The target is a BON domain-containing protein from Rhodothermus, possibly just one domain of it: MTLGHSPSPSHTASDHALALRLARVLEQIPACAIHVYVVEGHVTLCGRVASEDVLTQLLERVRTTPGVRSVKSSVHVLSTTPPISPLGI

The starting binder is an antibody Fv, with residues numbered sequentially along each chain: VH: EVQLVESGGGLVQPGGSLRLSCAASGFTLSNHHMHWVRQAPGKGLEWVARINPSNGDSRYADSVKGRFTISADTSKNTAYLQMNSLRAEDTAVYYCARALGTTPKSRRLLLYWGQGTLVTVSS VL: DIQMTQSPSSLSASVGDRVTITCRASQDLLDNNFNLLAWYQQKPGKAPKLLIYWADNLLSGVPSRFSGSGSGTDFTLTISSLQPEDFATYYCQQGYSDLPTFGQGTKVEIK

Computed backbone of the complex, before any changes:
């Protein structure tokens, strides 16, 4: 089935404008690598950050950006705690 | 690797006083609100107090207001709970906790918790 | 003060069951697109652990079988397939007012 049809240009343009606003928000946050995907104001974030504090700051800033209707996060927090080996007893 | 370690709990007579400490590591205390939450044996969680260590601004639950004082020493990265005029109903495990973040959207939600310290008020 | 009422107070369930816990606030907890509501898990003898904040945001490292939903005054914690390590007491907590309050807790026990 071909989807295509006639997507609304204003929907696509609105998502592009939102993605640009979010890109500028992300530049202000010390993050390792964050990718943003926007569909109809629904935002998905992927990547990694150094701490839970950075992640909370990121999510709060993204949720308050005009045009954001929802946020889904697959962002991972980097751990600095060495793994504990069960066999290293 | 944020850690909070409570100390100073013990057995005390009614009307007595006790000072709890919450030693913090892995973050700078002055940047985050600190909270005390208690849990009586077999009961639920009860919020007690919080402080903004940067300016000393404090709030208390009505059940402890006037008897307890929360404080912070940023040079020692430690928060305190001074408990005066203790009553049997103050018997609980006392936890310190650090806020999730620094804004009104996050400073009253609790991310990191210590292991707790037991206070027993009994004759 | 904002009252937080959980239901049920306790439940018995088997490994693999879907578990649903509800929390009702006496006031609207929505603040500019943020529901100021958290869920905590507590095992006997241990400190509580944050699972979910802003009603539906899963803390990093928390298993994806946990989810939160709801807005305003009515909130739900769901465990889609209960695991042995999930037997614990769960608390909701509002962070809307300057006097945070907790629900009375919901104990999830092995059937």
């Amino acid at each position: 089935m071909t989807l295509g049809h006639s997507p609304s240009p204003s929907h696509t343009a609105s998502d592009h404008a939102l993605a640009l606003r979010l890109a500028r928000v992300l530049e202000q946050i010390p993050a390792c690598a964050i990718h943003v995907y926007v569909v109809e104001g629904h935002v998905t974030l992927c990547g990694r950050v150094a701490s839970e504090d950075v992640l909370t700051q990121l999510l709060e800033r993204v949720r308050t950006t005009p045009g954001v209707r929802s946020v889904k996060s697959s962002v991972h927090v980097l751990s600095t705690t060495p793994p504990i080996s069960p066999l290293g007893i | 690797e944020v850690q909070l370690v409570e100390s100073g709990g013990g057995l005390v007579q009614p009307g007595g006083s006790l000072r709890l400490s919450c030693a913090a590591s892995g973050f700078t205390l002055s940047n985050h609100h600190m909270h005390w939450v208690r849990q009586a044996p077999g009961k639920g969680l009860e919020w007690v107090a919080r402080i903004n260590p940067s300016n000393g601004d404090s709030r208390y639950a009505d059940s402890v207001k006037g008897r307890f004082t929360i404080s912070a020493d940023t040079s020692k990265n430690t928060a305190y709970l001074q408990m005066n005029s203790l009553r049997a109903e103050d018997t609980a495990v006392y936890y310190c906790a650090r806020a999730l973040g620094t804004t009104p959207k996050s400073r009253r939600l609790l991310l990191y918790w210590g292991q707790g310290t037991l206070v027993t008020v009994s004759s | 003060d904002i009252q937080m009422t959980q239901s049920p107070s306790s439940l018995s369930a088997s490994v693999g069951d879907r578990v649903t816990i509800t929390c009702r606030a006496s006031q609207d907890l929505l603040d500019n697109n943020f529901n100021l509501l958290a869920w905590y898990q507590q095992k006997p003898g241990k400190a509580p652990k944050l699972l979910i904040y802003w009603a539906d945001n899963l803390l990093s490292g928390v298993p994806s079988r946990f989810s939160g939903s709801g807005s305003g005054t009515d909130f739900t914690l769901t465990i889609s397939s209960l695991q042995p390590e999930d037997f614990a007491t769960y608390y909701c907590q509002q962070g809307y007012s300057d006097l945070p309050t907790f629900g009375q807790g919901t104990k999830v026990e092995i059937k």

The site is a helical stretch of the target, where acidic Glu52, Asp53 and Glu60 lie among Thr56, Leu59, Arg63 and Thr64. Heavy-chain CDR-H3 and light-chain CDR-L1 and CDR-L2 cover it. All structures and binding effects here are computed predictions, not experimental measurements. Each mutant is built on, and compared with, the best design so far, called the template.

## Mutant 1

Heavy-chain Ser106 grazes target Glu60, while light-chain Phe34 rests against Glu60, Arg63 and Thr64. Does heavy-chain S106H + light-chain F34E make the binder stickier?

No, it is predicted to be far less sticky, and has no reliable pose. A carboxylate near Glu60 may be repelled, but either mutation could be responsible.

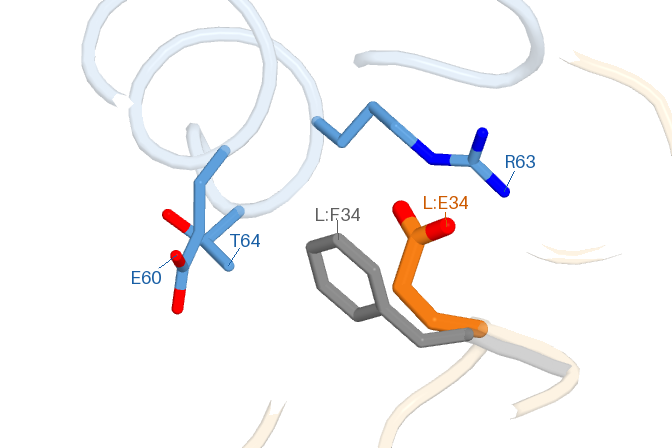
Light-chain F34E, overlaid on the template's pose near target Glu60, Arg63 and Thr64, with the old side chain gray, the new one orange and target residues blue. Each close-up shows one of several predicted models, with close polar atoms joined by dashes; the discussion ignores those that don't recur across predictions.

## Mutant 2

Heavy-chain Lys105 lies against target Glu60, and light-chain Asn33 makes a backbone hydrogen bond with Arg63. Is heavy-chain K105N + light-chain N33W predicted to strengthen or weaken binding?

It is predicted to weaken it greatly. The pose is too uncertain to interpret, though losing a positive charge beside Glu60 or crowding CDR-L1 could each hurt.

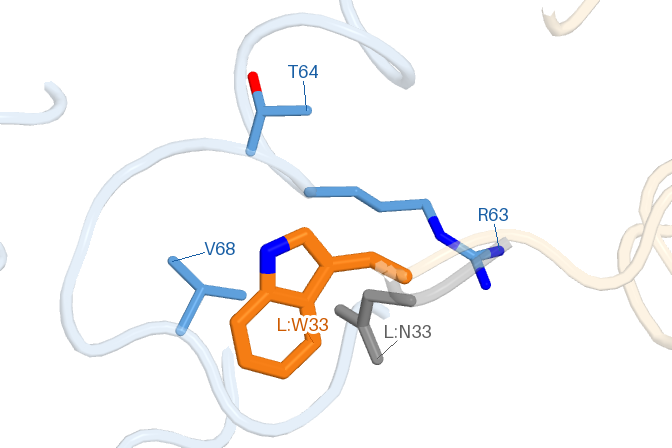
Light-chain N33W, overlaid on the template's pose near target Arg63, Thr64 and Val68.

## Mutant 3

Heavy-chain Tyr112 brushes target Glu52, and light-chain framework Tyr53 brushes Thr56 and Leu59. True or false: heavy-chain Y112N + light-chain Y53N binds about as well as the template?

False; predicted binding is worse. No dependable pose emerges, so contacts offer no explanation. The rings may help support the neighbouring loops.

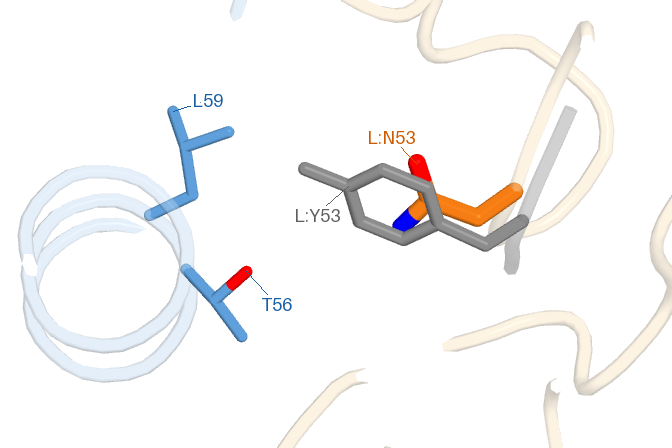
Light-chain Y53N beside target Thr56 and Leu59.

## Mutant 4

Light-chain Tyr53 only skims target Thr56 and Leu59. Is light-chain Y53R favourable or unfavourable for binding?

It is predicted to be strongly favourable, and becomes the template. Arg53 forms a salt bridge with target Glu52 and a hydrogen bond with Thr56. Its long, positive side chain probably supplies a charge partner that tyrosine cannot. Meanwhile, heavy-chain Ser106 gains a hydrogen bond to Glu60 as Lys105 loses its packing there.

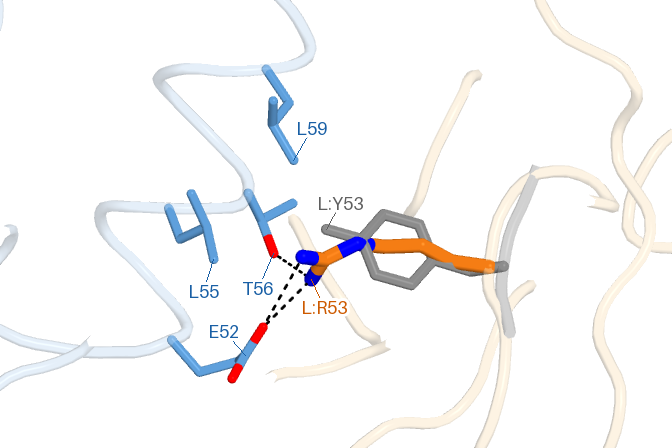
Light-chain Y53R among target Glu52, Leu55, Thr56 and Leu59.

## Mutant 5

Heavy-chain Leu100 sits against target Thr56, and Tyr112 lightly touches Glu52 and Asp53. Would heavy-chain L100N + Y112R bind any differently from the template?

Yes, more weakly in the prediction. Asn100 hydrogen-bonds to Thr56, but light-chain Trp54 loses its packing on that residue, and Arg112 merely grazes Glu52. The new bond may not repay the lost nonpolar contact, though the two mutations are not separated.

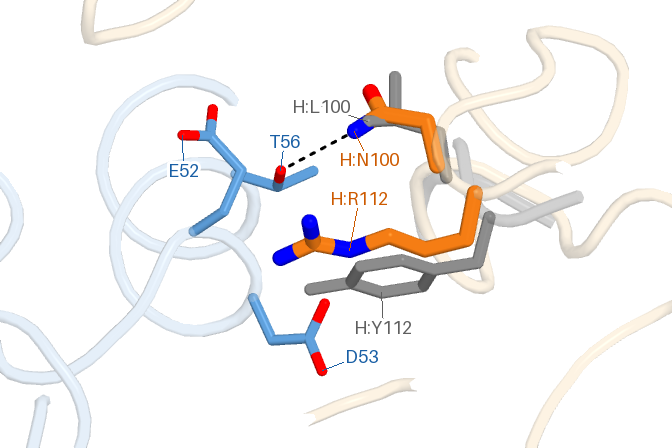
Heavy-chain L100N + Y112R near target Glu52, Asp53 and Thr56.

## Mutant 6

Light-chain Phe34 covers target Glu60, Arg63 and Thr64. Might light-chain F34L be expected to bind more poorly?

No; predicted binding is similar, and the template stays. Leu34 keeps Arg63 and Thr64 but lets go of Glu60, where heavy-chain Lys105 packing replaces the Ser106 hydrogen bond. A smaller nonpolar side chain apparently suffices.

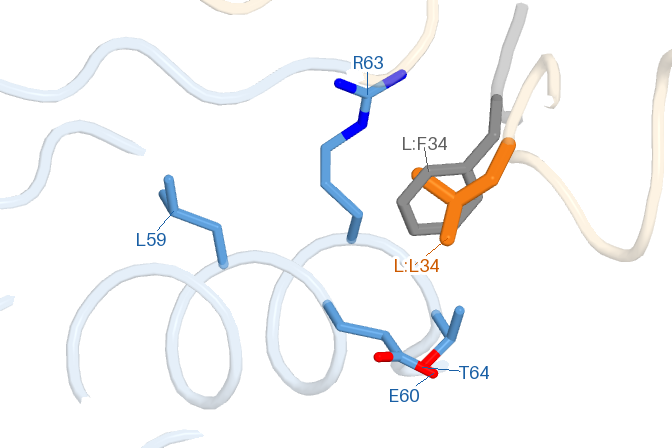
Light-chain F34L beside target Glu60, Arg63 and Thr64.

## Mutant 7

Light-chain Arg53 bonds with target Glu52 and Thr56, and light-chain Leu59 leans on Glu52. Does light-chain R53Y + L59A make the binder stickier?

No, it is modelled as less sticky. Tyr53 just brushes target Leu59, and Ala59 makes no lasting contact. Light-chain Trp54 and Ser60 also lose their packing on Thr56 and Val77, respectively. Stripping two partners from Glu52 is the likely cost.

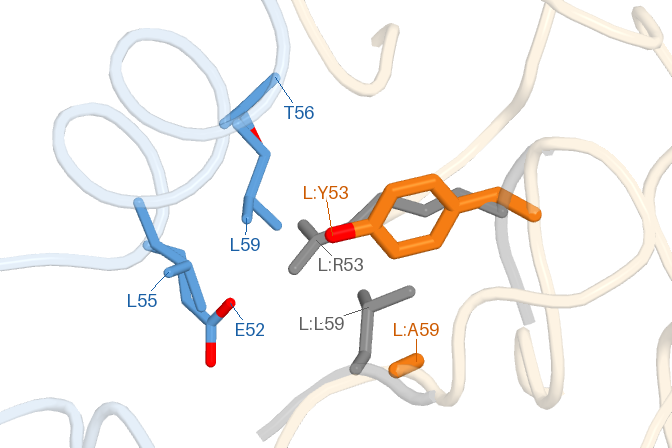
Light-chain R53Y + L59A near target Glu52, Thr56 and Leu59.

## Mutant 8

Light-chain Asn57 scarcely reaches target Leu59, while light-chain Leu59 rests on target Glu52. Is light-chain N57Q + L59K predicted to strengthen or weaken binding?

It is predicted to strengthen it, and becomes the template. The longer Gln57 packs against target Leu59 and hydrogen-bonds to Arg63. Lys59 keeps the packing on Glu52 and brings a complementary charge, though no salt bridge appears. Either could account for the gain, which comes despite light-chain Arg53 losing its bond to Thr56.

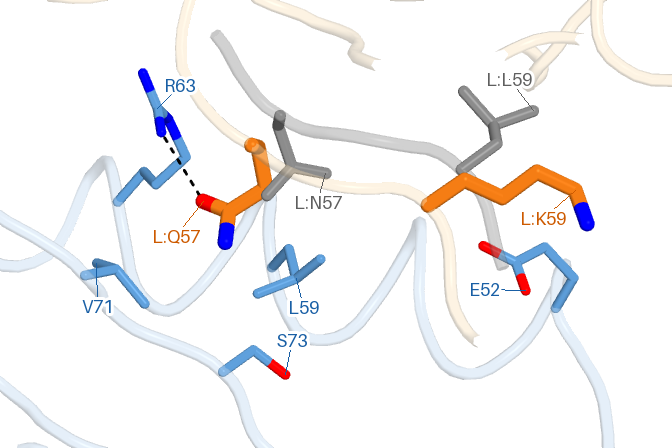
Light-chain N57Q + L59K near target Glu52, Leu59 and Arg63.

## Mutant 9

Light-chain Arg53 pairs with target Glu52, and Gln57 engages Leu59 and Arg63. True or false: light-chain R53Y + Q57E binds about as well as the template?

False; computed binding is far worse. Tyr53 only grazes target Leu59, and Glu57 holds no stable contact. The pose shifts, trading several heavy-chain contacts for others. Removing a positive charge and adding a negative one probably suits this acidic surface poorly.

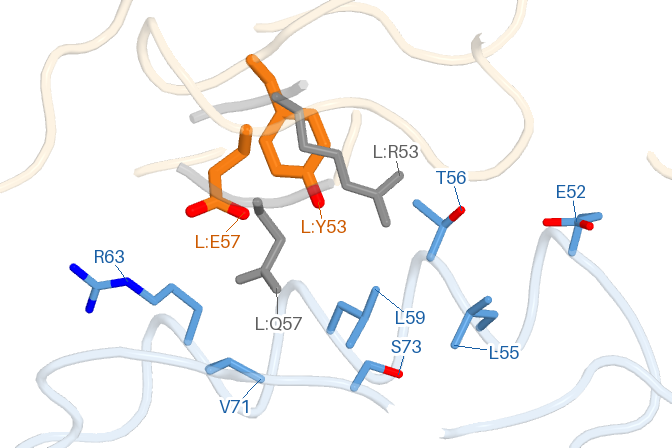
Light-chain R53Y + Q57E near target Glu52, Leu59 and Arg63.

## Mutant 10

Heavy-chain Arg98 forms a salt bridge with target Asp53, and Leu100 contacts Thr56. Is heavy-chain R98Y + L100P favourable or unfavourable?

It is predicted to be unfavourable. Pro100 still meets Thr56, but Tyr98 only brushes Glu52 and Asp53. The binder shifts, and light-chain Arg53, Lys59 and Ser60 lose their interactions with Glu52. New hydrogen bonds, from heavy-chain His32 to Asp53 and Tyr112 to Glu52, seem insufficient to replace two salt bridges.

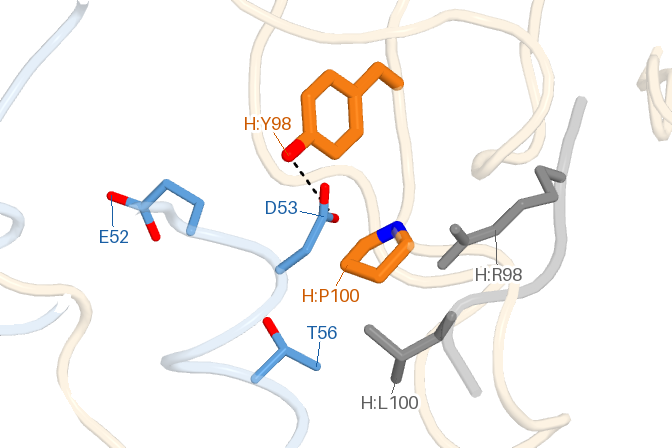
Heavy-chain R98Y + L100P near target Glu52, Asp53 and Thr56.

## Mutant 11

Heavy-chain His32, in CDR-H1, has no persistent target contact, while Leu100 lies on Thr56. Would heavy-chain H32R + L100Y bind any differently from the template?

Yes, far more weakly in the model. Arg32 reaches target Asp53 without forming a salt bridge. Tyr100 contacts Thr56, but light-chain Trp54 no longer does. Crowding is plausible, although neither mutation can be blamed alone.

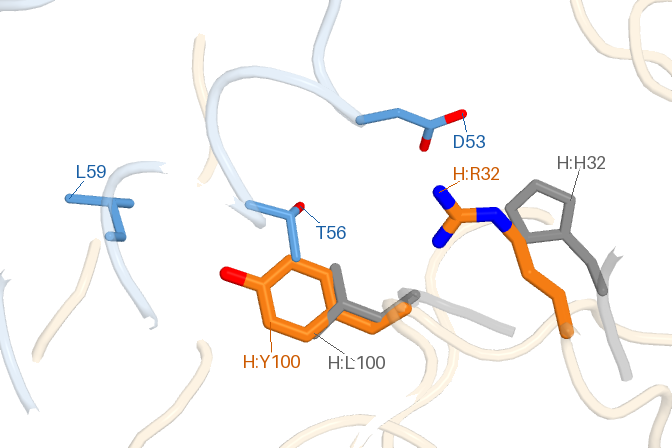
Heavy-chain H32R + L100Y near target Asp53, Thr56 and Leu59.

## Mutant 12

Heavy-chain Leu100 shares target Thr56 with light-chain Trp54. Might heavy-chain L100H be expected to bind more poorly?

Yes, poorer binding is expected. His100 keeps the contact, but Trp54 loses it, as it does with asparagine or tyrosine at position 100. This single mutation suggests that leucine's shape and nonpolar surface fit the shared space better.

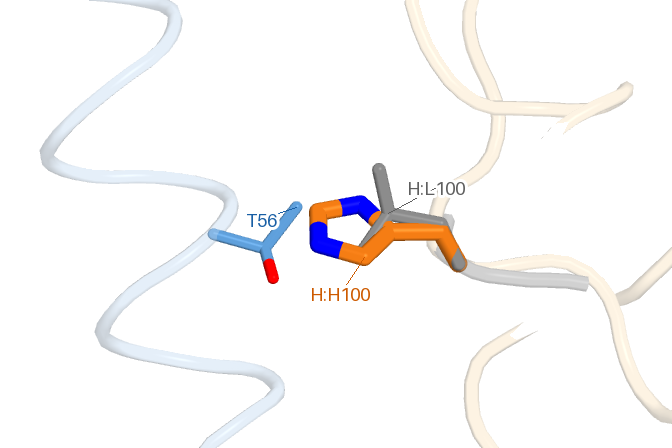
Heavy-chain L100H beside target Thr56.

## Mutant 13

Light-chain Leu30 makes no regular contact with the target, and Phe34 lies across Glu60, Arg63 and Thr64. Does light-chain L30Y + F34L make the binder stickier?

Yes, it is predicted to be stickier, and becomes the template. Tyr30 also stays clear of the target, while Leu34 keeps Arg63 and Thr64. Light-chain Gln57 moves its hydrogen bond from Arg63 to the Val71 backbone, and Trp54 leaves Arg63. At Glu60, heavy-chain Lys105 again takes over from Ser106. F34L alone is neutral on an earlier template, so Tyr30 may help by shaping CDR-L1, but the contacts do not settle this.

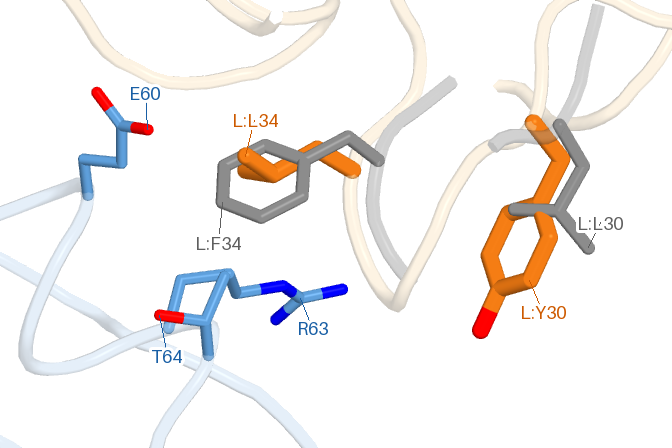
Light-chain L30Y + F34L, shown with target Glu60, Arg63 and Thr64.

## Mutant 14

Light-chain Arg53 holds its salt bridge to target Glu52. Is light-chain R53L predicted to strengthen or weaken binding?

It is predicted to weaken it. Leu53 finds no stable contact, and light-chain Lys59 takes over the salt bridge. Heavy-chain Leu111 loses Glu52, light-chain Trp54 loses Thr56, and contacts around Arg63 rearrange. Arginine at this position seems to organize the interface in a way the neighbouring lysine cannot.

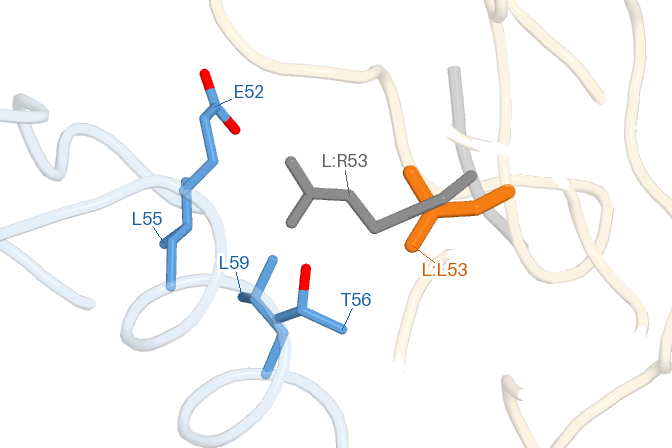
Light-chain R53L among target Glu52, Leu55, Thr56 and Leu59.

## Mutant 15

Heavy-chain Leu111 nestles against target Glu52. True or false: heavy-chain L111Y binds about as well as the template?

False; predicted binding is worse. Tyr111 hydrogen-bonds to Glu52, but light-chain Arg53 loses its salt bridge, Trp54 loses Thr56, and the Arg63 contacts reshuffle. The tyrosine probably competes with a more valuable partner for Glu52.

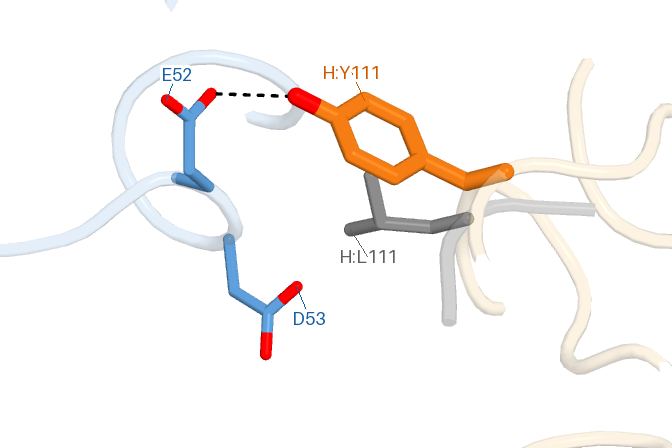
Heavy-chain L111Y beside target Glu52 and Asp53.

## What the target wants

The best design is mutant 13, which carries light-chain L30Y + F34L + Y53R + N57Q + L59K and the original heavy chain: VH: EVQLVESGGGLVQPGGSLRLSCAASGFTLSNHHMHWVRQAPGKGLEWVARINPSNGDSRYADSVKGRFTISADTSKNTAYLQMNSLRAEDTAVYYCARALGTTPKSRRLLLYWGQGTLVTVSS VL: DIQMTQSPSSLSASVGDRVTITCRASQDLYDNNLNLLAWYQQKPGKAPKLLIRWADQLKSGVPSRFSGSGSGTDFTLTISSLQPEDFATYYCQQGYSDLPTFGQGTKVEIK

Its interface is modelled with confidence, and its predicted binding is far better than that of the starting design.

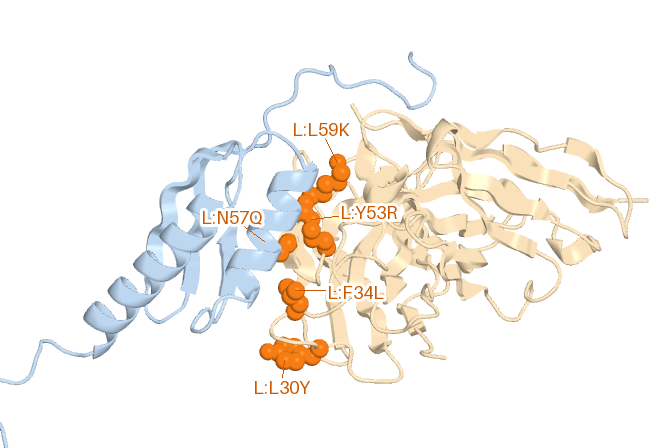
The final complex, with the target pale blue, the binder pale orange and the side chains that differ from the start as orange spheres.

The predictions favour positive side chains placed to form salt bridges: light-chain Arg53 with target Glu52, the clearest single gain, and heavy-chain Arg98 with Asp53. Light-chain Lys59 and Ser60 further surround Glu52, while heavy-chain Thr103 and Lys105 meet Glu60.

Around these charges, they favour fitted nonpolar packing: heavy-chain Leu100 on Thr56 and Leu111 on Glu52, light-chain Trp54 across Thr56, Leu59 and Glu60, and leucine or phenylalanine at light-chain 34 against Arg63 and Thr64. Neutral amides complete the interface, with light-chain Asn33 bonding to Arg63 and Val68, and Gln57 to the Val71 backbone.

They disfavour removing either arginine or swapping the two heavy-chain leucines for polar or aromatic residues, even when a new hydrogen bond results. Glutamate at light-chain 34 or 57 and extra arginines that form no salt bridge also look unpromising, though each appears only alongside another mutation.